# Tuning a nanobody against a bacterial DUF3887 protein

The nanobody covers a surface of a bacterial DUF3887 domain-containing protein where helices lie beside a phenylalanine-rich strand. The helices offer a mix of nonpolar and polar side chains, and the strand leads into a loop bearing an aspartate.

Target sequence: MRIKGMIVIGFLLMSASVCQAQDQPPRAMAENFFRMLQAGKVSQAYDQLFVGSSIPQVKPQEAEMVKRQTESGLSLYGKILGFELVREEKFGTSVVRLVYVLKSEKNPTVWELYFYKPKANWFLARFFFNDQFQLLEAKQ

Starting nanobody: QVQLVESGGGLVQPGGRLRLSCAASGFTFSRVMMQWYRQSPGTERELVAAIAFSSKLTDYGDSVKGRFTISRDNAKTTVYLEMNSLKPEDTATYYCSAWENFNQYWGRGTQVTVSS

Every binding outcome here is computed from predicted structures, and nothing is measured. Residues are numbered sequentially along each chain, not by an antibody scheme.

In the starting model, the binder's CDR2 loop lies against target Leu76, Tyr77 and Asp131. CDR3 reaches from the target helix around Met65 to the strand at Phe127 through Phe129, and CDR1 touches both helix and strand. Each trial makes two replacements in the best design so far, so its outcome belongs to the pair.

## Trial 1: A52V/S54A

A52V/S54A is predicted to weaken binding. Binder Ala52 rests against target Tyr77, while binder Ser54 hydrogen-bonds to target Asp131 through both backbone and side chain. The variant cannot be placed reliably, but alanine lacks the bonding hydroxyl and valine may crowd the tyrosine. The starting design stays.

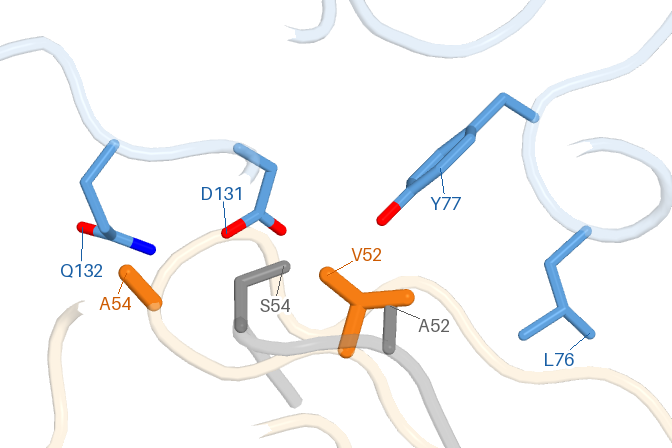
A52V/S54A near target Tyr77 and Asp131, with old side chains gray, new ones orange and target residues blue. Here and below, any dashes link polar atoms that lie close in one sampled model; the text goes by what most predictions agree on, which may be fewer bonds.

## Trial 2: L57G/W99F

With L57G/W99F, predicted affinity decreases. Binder Leu57 touches target Leu76, Tyr77, Lys106 and Asn107, and binder Trp99 lies on target Met65 and Gln69. The new contacts are uncertain, though both replacements offer less surface for packing, and glycine may also loosen CDR2. Neither is kept.

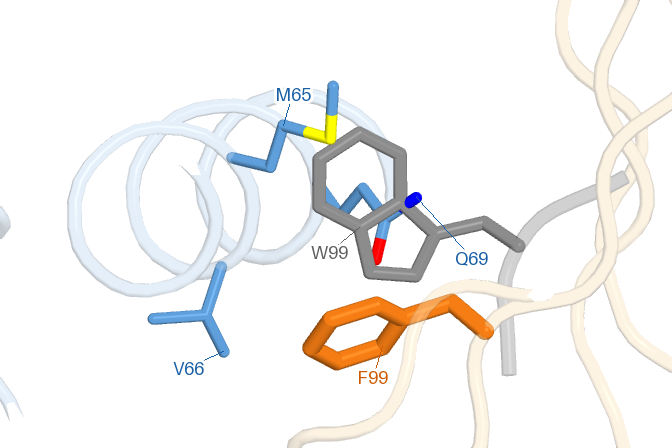
W99F beside target Met65, Val66 and Gln69.

## Trial 3: W99K/Q104V

The predicted effect of W99K/Q104V is negative. Binder Trp99 and Gln104 both lean on target Met65. No dependable arrangement emerges for the variant; a flexible, charged lysine is plausibly a poor substitute for a broad ring against this helix. The starting design remains the best so far.

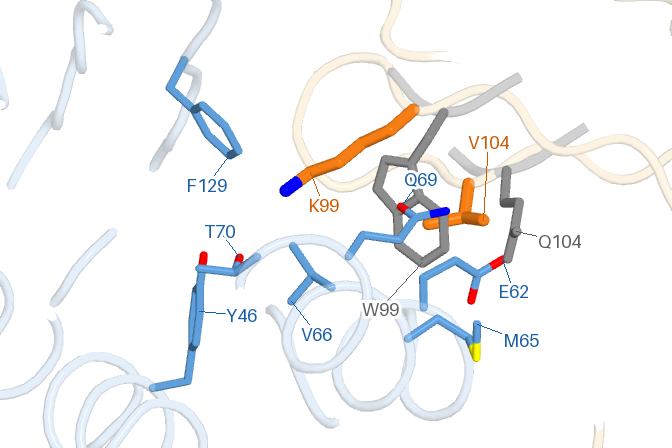
W99K/Q104V with target residues including Met65, Gln69 and Phe129.

## Trial 4: L57N/F102L

L57N/F102L is predicted to strengthen binding greatly. Binder Leu102 keeps the phenylalanine's contacts with target Ile55, Glu62, Val66 and Phe127, giving up Phe50. Binder Asn57 retains only target Leu76.

Elsewhere, binder Gln35 gains a hydrogen bond to target Gln69, and binder Trp99 and Glu100 meet target Phe129 and Phe128, respectively. Binder Asp59 loses its bond to target Ser75. The pair may let the whole nanobody settle more closely, and both replacements are carried forward.

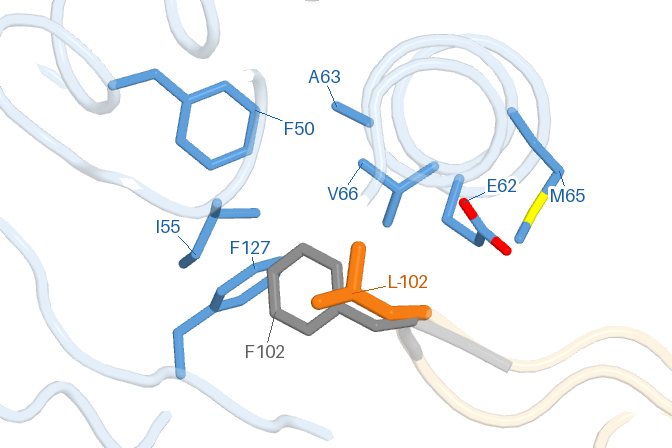
F102L among target Phe50, Ile55, Glu62, Val66 and Phe127.

## Trial 5: K56I/N103D

After K56I/N103D, predicted affinity decreases sharply, and the pair is dropped. Binder Lys56 has no consistent partner, binder Asn103 only grazes target Met65, and the variant's placement is uncertain, so contacts do not explain the result. One possibility is that the added net negative charge is unwelcome near target Glu62.

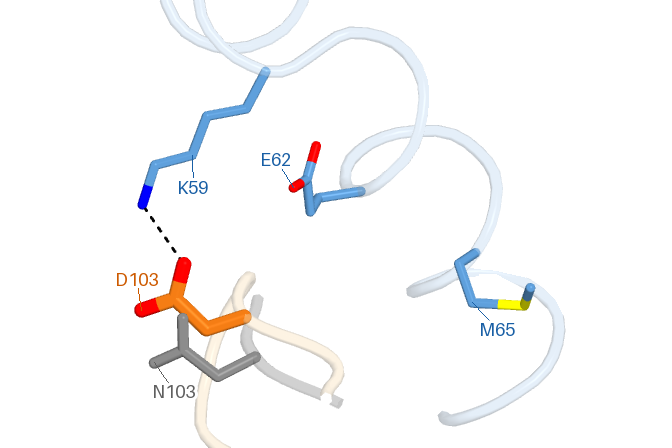
N103D near target Lys59, Glu62 and Met65.

## Trial 6: A50Y/N101Y

A50Y/N101Y has a strongly negative predicted effect. Binder Ala50 brushes target Leu76. Binder Asn101 sits against target Phe127 and Phe128 and hydrogen-bonds to the Phe127 backbone. The variant yields no trustworthy complex, perhaps because a rigid tyrosine ring does not fit at one or both sites. Both replacements are discarded.

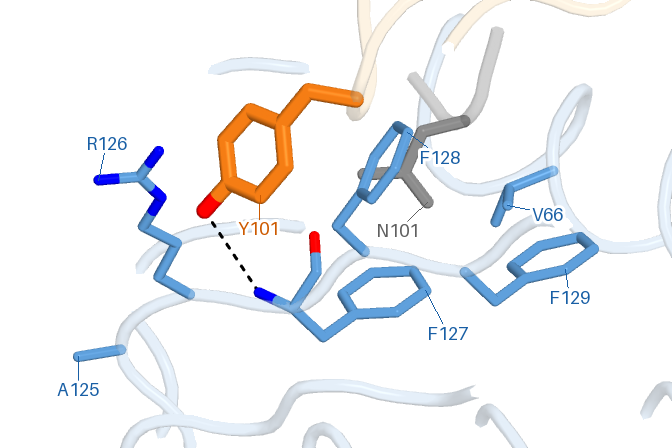
N101Y beside target Phe127, Phe128 and Phe129.

## Trial 7: S54Q/S55V

S54Q/S55V leaves predicted affinity essentially unchanged. Both binder serines bond to target Asp131 through backbone and side chain. Afterwards, binder Gln54 keeps only the backbone bond and Val55 makes no lasting contact, which suggests that these hydroxyls are dispensable in this setting. The best design so far keeps its serines.

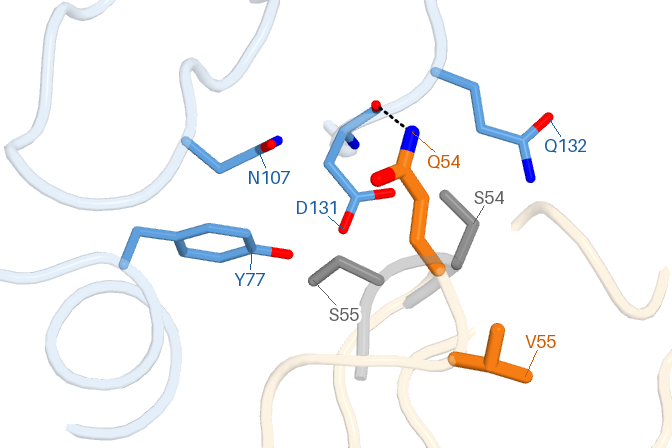
S54Q/S55V near target Asn107, Asp131 and Gln132.

## Trial 8: S30T/F53H

With S30T/F53H, predicted affinity increases. Binder Phe53 lies against target Phe129, Asn130 and Asp131. His53 keeps the latter two contacts and adds hydrogen bonds to target Tyr77 and the Asp131 backbone, so a ring with polar atoms may suit this site better.

Binder Thr30 loses the serine's bond to target Gln132 and only skims the surface, while binder Ala50 settles onto target Leu76. Both replacements are kept.

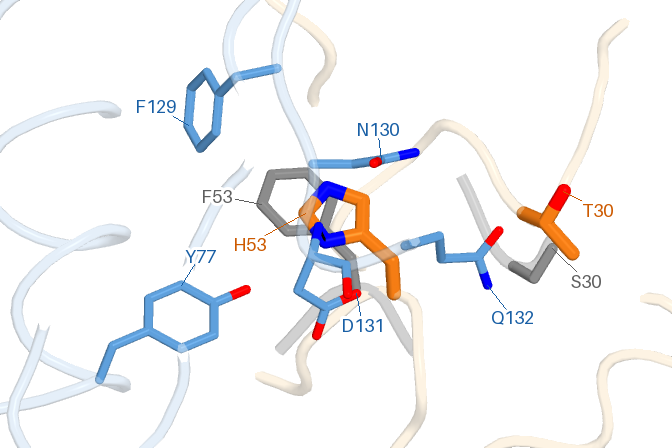
S30T/F53H with target Tyr77, Asn130, Asp131 and Gln132.

## Trial 9: S54L/N57E

S54L/N57E is predicted to weaken binding substantially. Leucine cannot make binder Ser54's side-chain bond to target Asp131, and glutamate puts a charge where binder Asn57 now meets target Leu76 and Tyr77. With no reliable model of the variant, burial of that charge is only a possible cause. The pair is set aside.

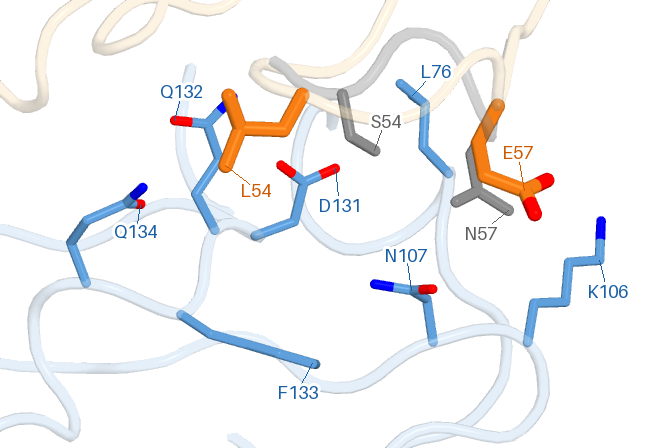
S54L/N57E laid onto the earlier design's pose, near target Leu76, Lys106 and Asp131.

## Trial 10: D59I/Q104T

For D59I/Q104T, the predicted effect is strongly negative. Binder Ile59 adds target Ser75 to the aspartate's contact with Leu76. Binder Gln104 lies on target Met65 and bonds to Gln69, whereas the shorter Thr104 hardly reaches either.

Binder Asn101 gains contact with target Phe128, but binder Tyr37, His53 and Trp99 lose their links to target Gln69, the Asp131 backbone and Met65, respectively. These scattered losses probably outweigh the added packing, and neither replacement is retained.

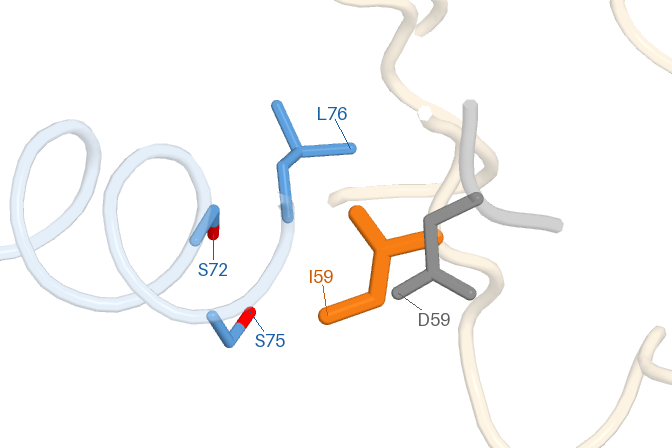
D59I beside target Ser72, Ser75 and Leu76.

## Trial 11: A50L/N57S

A50L/N57S lowers predicted affinity. Binder Leu50 touches target Leu76, as alanine does. Binder Ser57 loses the asparagine's contact with target Tyr77 and scarcely meets Leu76. Binder Asn101 picks up target Phe128, but thinner coverage of the helix may matter more. The best design so far is unchanged.

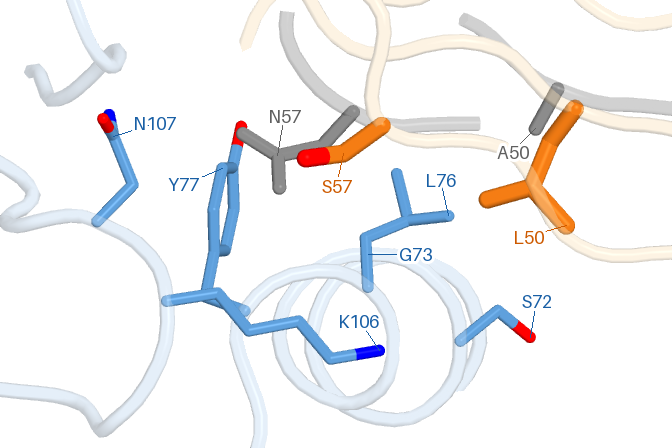
A50L/N57S near target Gly73, Leu76 and Tyr77.

## Trial 12: T58S/N101R

T58S/N101R is predicted to weaken binding markedly. Binder Thr58 makes only glancing contact with target Leu76, while binder Asn101 bonds to the backbone of target Phe127. How the variant sits is unresolved, though a long, charged arginine may be hard to accommodate along this aromatic strand. The pair is not adopted.

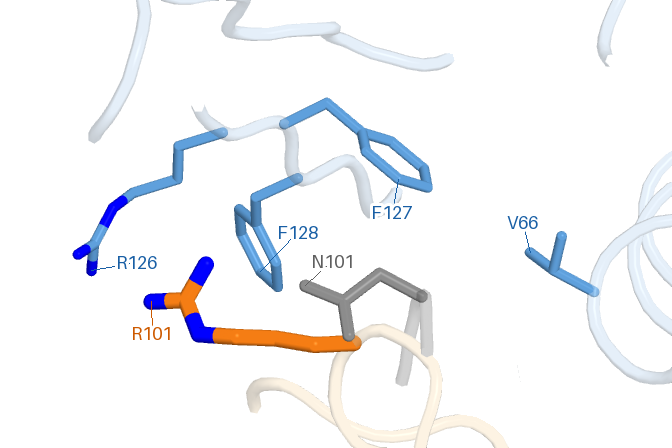
N101R laid onto the earlier design's pose, beside target Arg126, Phe127 and Phe128.

## Trial 13: N57T/N101S

With N57T/N101S, predicted affinity falls steeply. Binder Asn57 covers target Leu76 and Tyr77, and binder Asn101 engages target Phe127. The shorter hydroxyl side chains may fail to reach these partners, but the modelled complex is too uncertain to tell. Both asparagines stay.

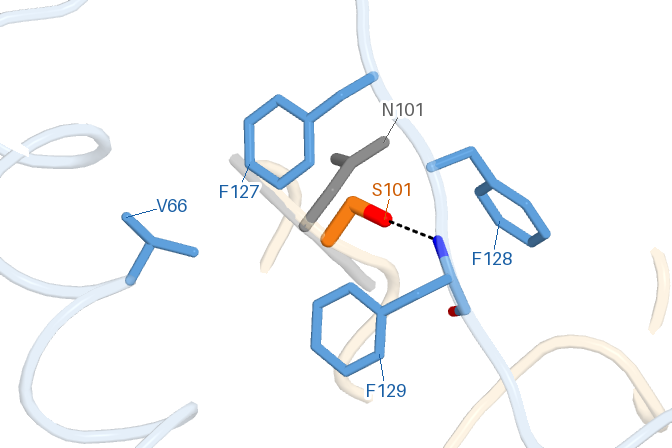
N101S near target Val66, Phe127, Phe128 and Phe129.

## Trial 14: A52S/N101M

The predicted effect of A52S/N101M is positive. Binder Met101 gives up the asparagine's bond to the target backbone and spreads across target Trp111, Phe127, Phe128 and Phe129. A flexible, nonpolar chain plausibly conforms well to these rings.

Binder Ser52 stays against target Tyr77 and adds a hydrogen bond to Asp131, while binder His53 loses its bonds to both. Either replacement could drive the gain, and both are carried forward.

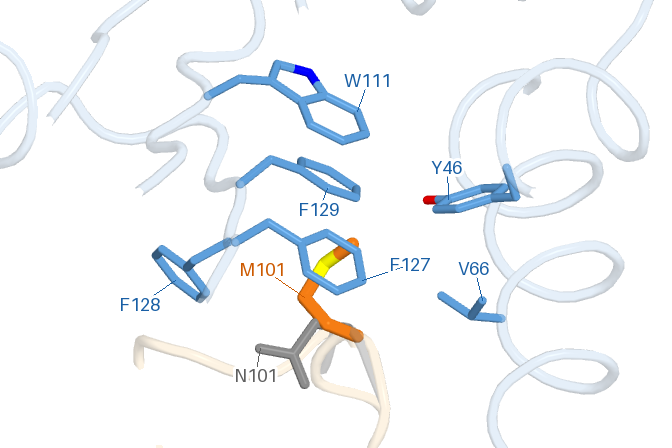
N101M among target Trp111, Phe127, Phe128 and Phe129.

## Trial 15: Q35M/L102T

Q35M/L102T is predicted to weaken binding. Binder Met35 loses the glutamine's hydrogen bond to target Gln69. Binder Thr102, smaller and more polar than leucine, keeps target Phe127 but loses Ile55, Glu62 and Val66. New links from binder Ser54 to target Gln132 and binder Asn103 to target Lys59 apparently fail to compensate, and the pair is dropped.

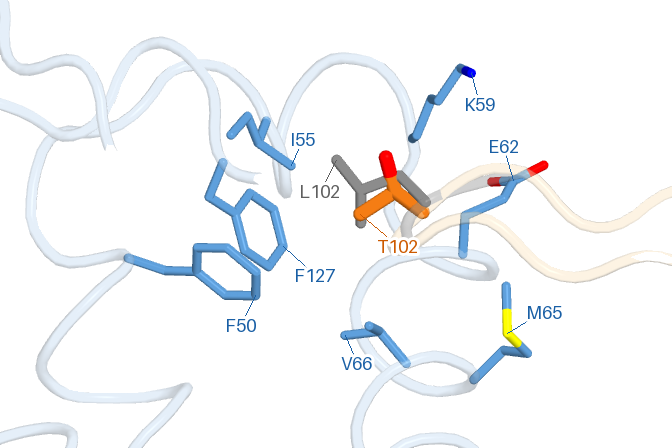
L102T with target Ile55, Glu62, Val66 and Phe127.

## Trial 16: R31G/E100K

R31G/E100K brings a large decrease in predicted affinity. Binder Arg31 and Glu100 both rest on target Phe128. The variant has no convincing placement, but glycine removes one of those side chains, and lysine reverses the other's charge, possibly repelling target Arg126. Neither is kept.

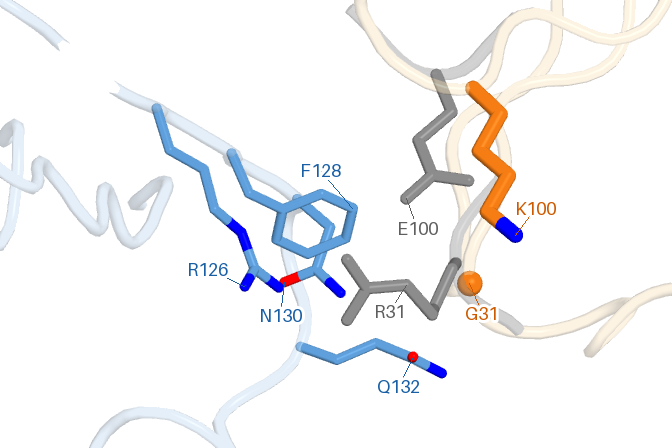
R31G/E100K near target Arg126, Phe128 and Asn130.

## The design with S30T/A52S/F53H/L57N/N101M/F102L

The overall best design comes from trial 14 and includes the replacements from trials 4 and 8. It is predicted to bind far more strongly than the starting nanobody, and its interface is modelled with confidence.

Final nanobody: QVQLVESGGGLVQPGGRLRLSCAASGFTFTRVMMQWYRQSPGTERELVAAISHSSKNTDYGDSVKGRFTISRDNAKTTVYLEMNSLKPEDTATYYCSAWEMLNQYWGRGTQVTVSS

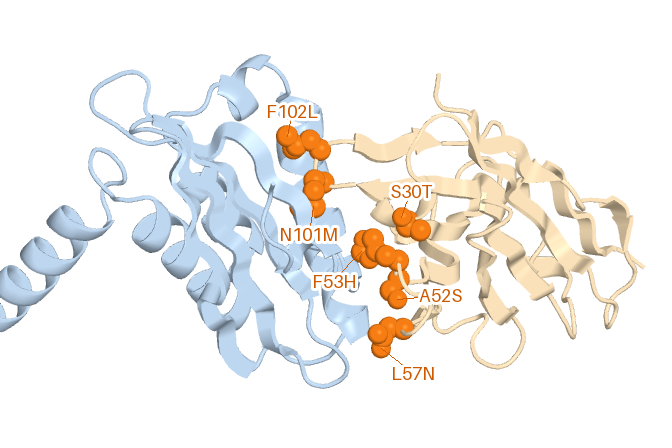
The whole final complex, with the target pale blue, the binder pale orange and side chains that differ from the start as orange spheres.

## What this target wants from a binder

In CDR3, the predictions favor nonpolar side chains of suitable shape. Binder Trp99 spans target Met65, Gln69 and Phe129, binder Met101 covers the aromatic cluster, and binder Leu102 fits among target Ile55, Val66 and Phe127. Binder Arg31 and Glu100 lie alongside, on target Phe128.

Around this core, the models favor polar groups: binder Gln35, Tyr37 and Gln104 bonding to target Gln69, and binder Ser52 and Ser54 bonding to target Asp131, with binder His53 beside them. Binder position 54 also tolerates glutamine, which preserves the backbone bond. Against target Leu76 and Tyr77, the favored designs carry asparagine at binder position 57.

Because the replacements come in pairs, the warnings about single positions are inferences. On the binder, the predictions disfavor shortening residues 99 or 104, making 102 small and polar, enlarging 50, and placing tyrosine, arginine or serine at 101. They also count against adding negative charge at 57 or 103 and reversing the charge at 100.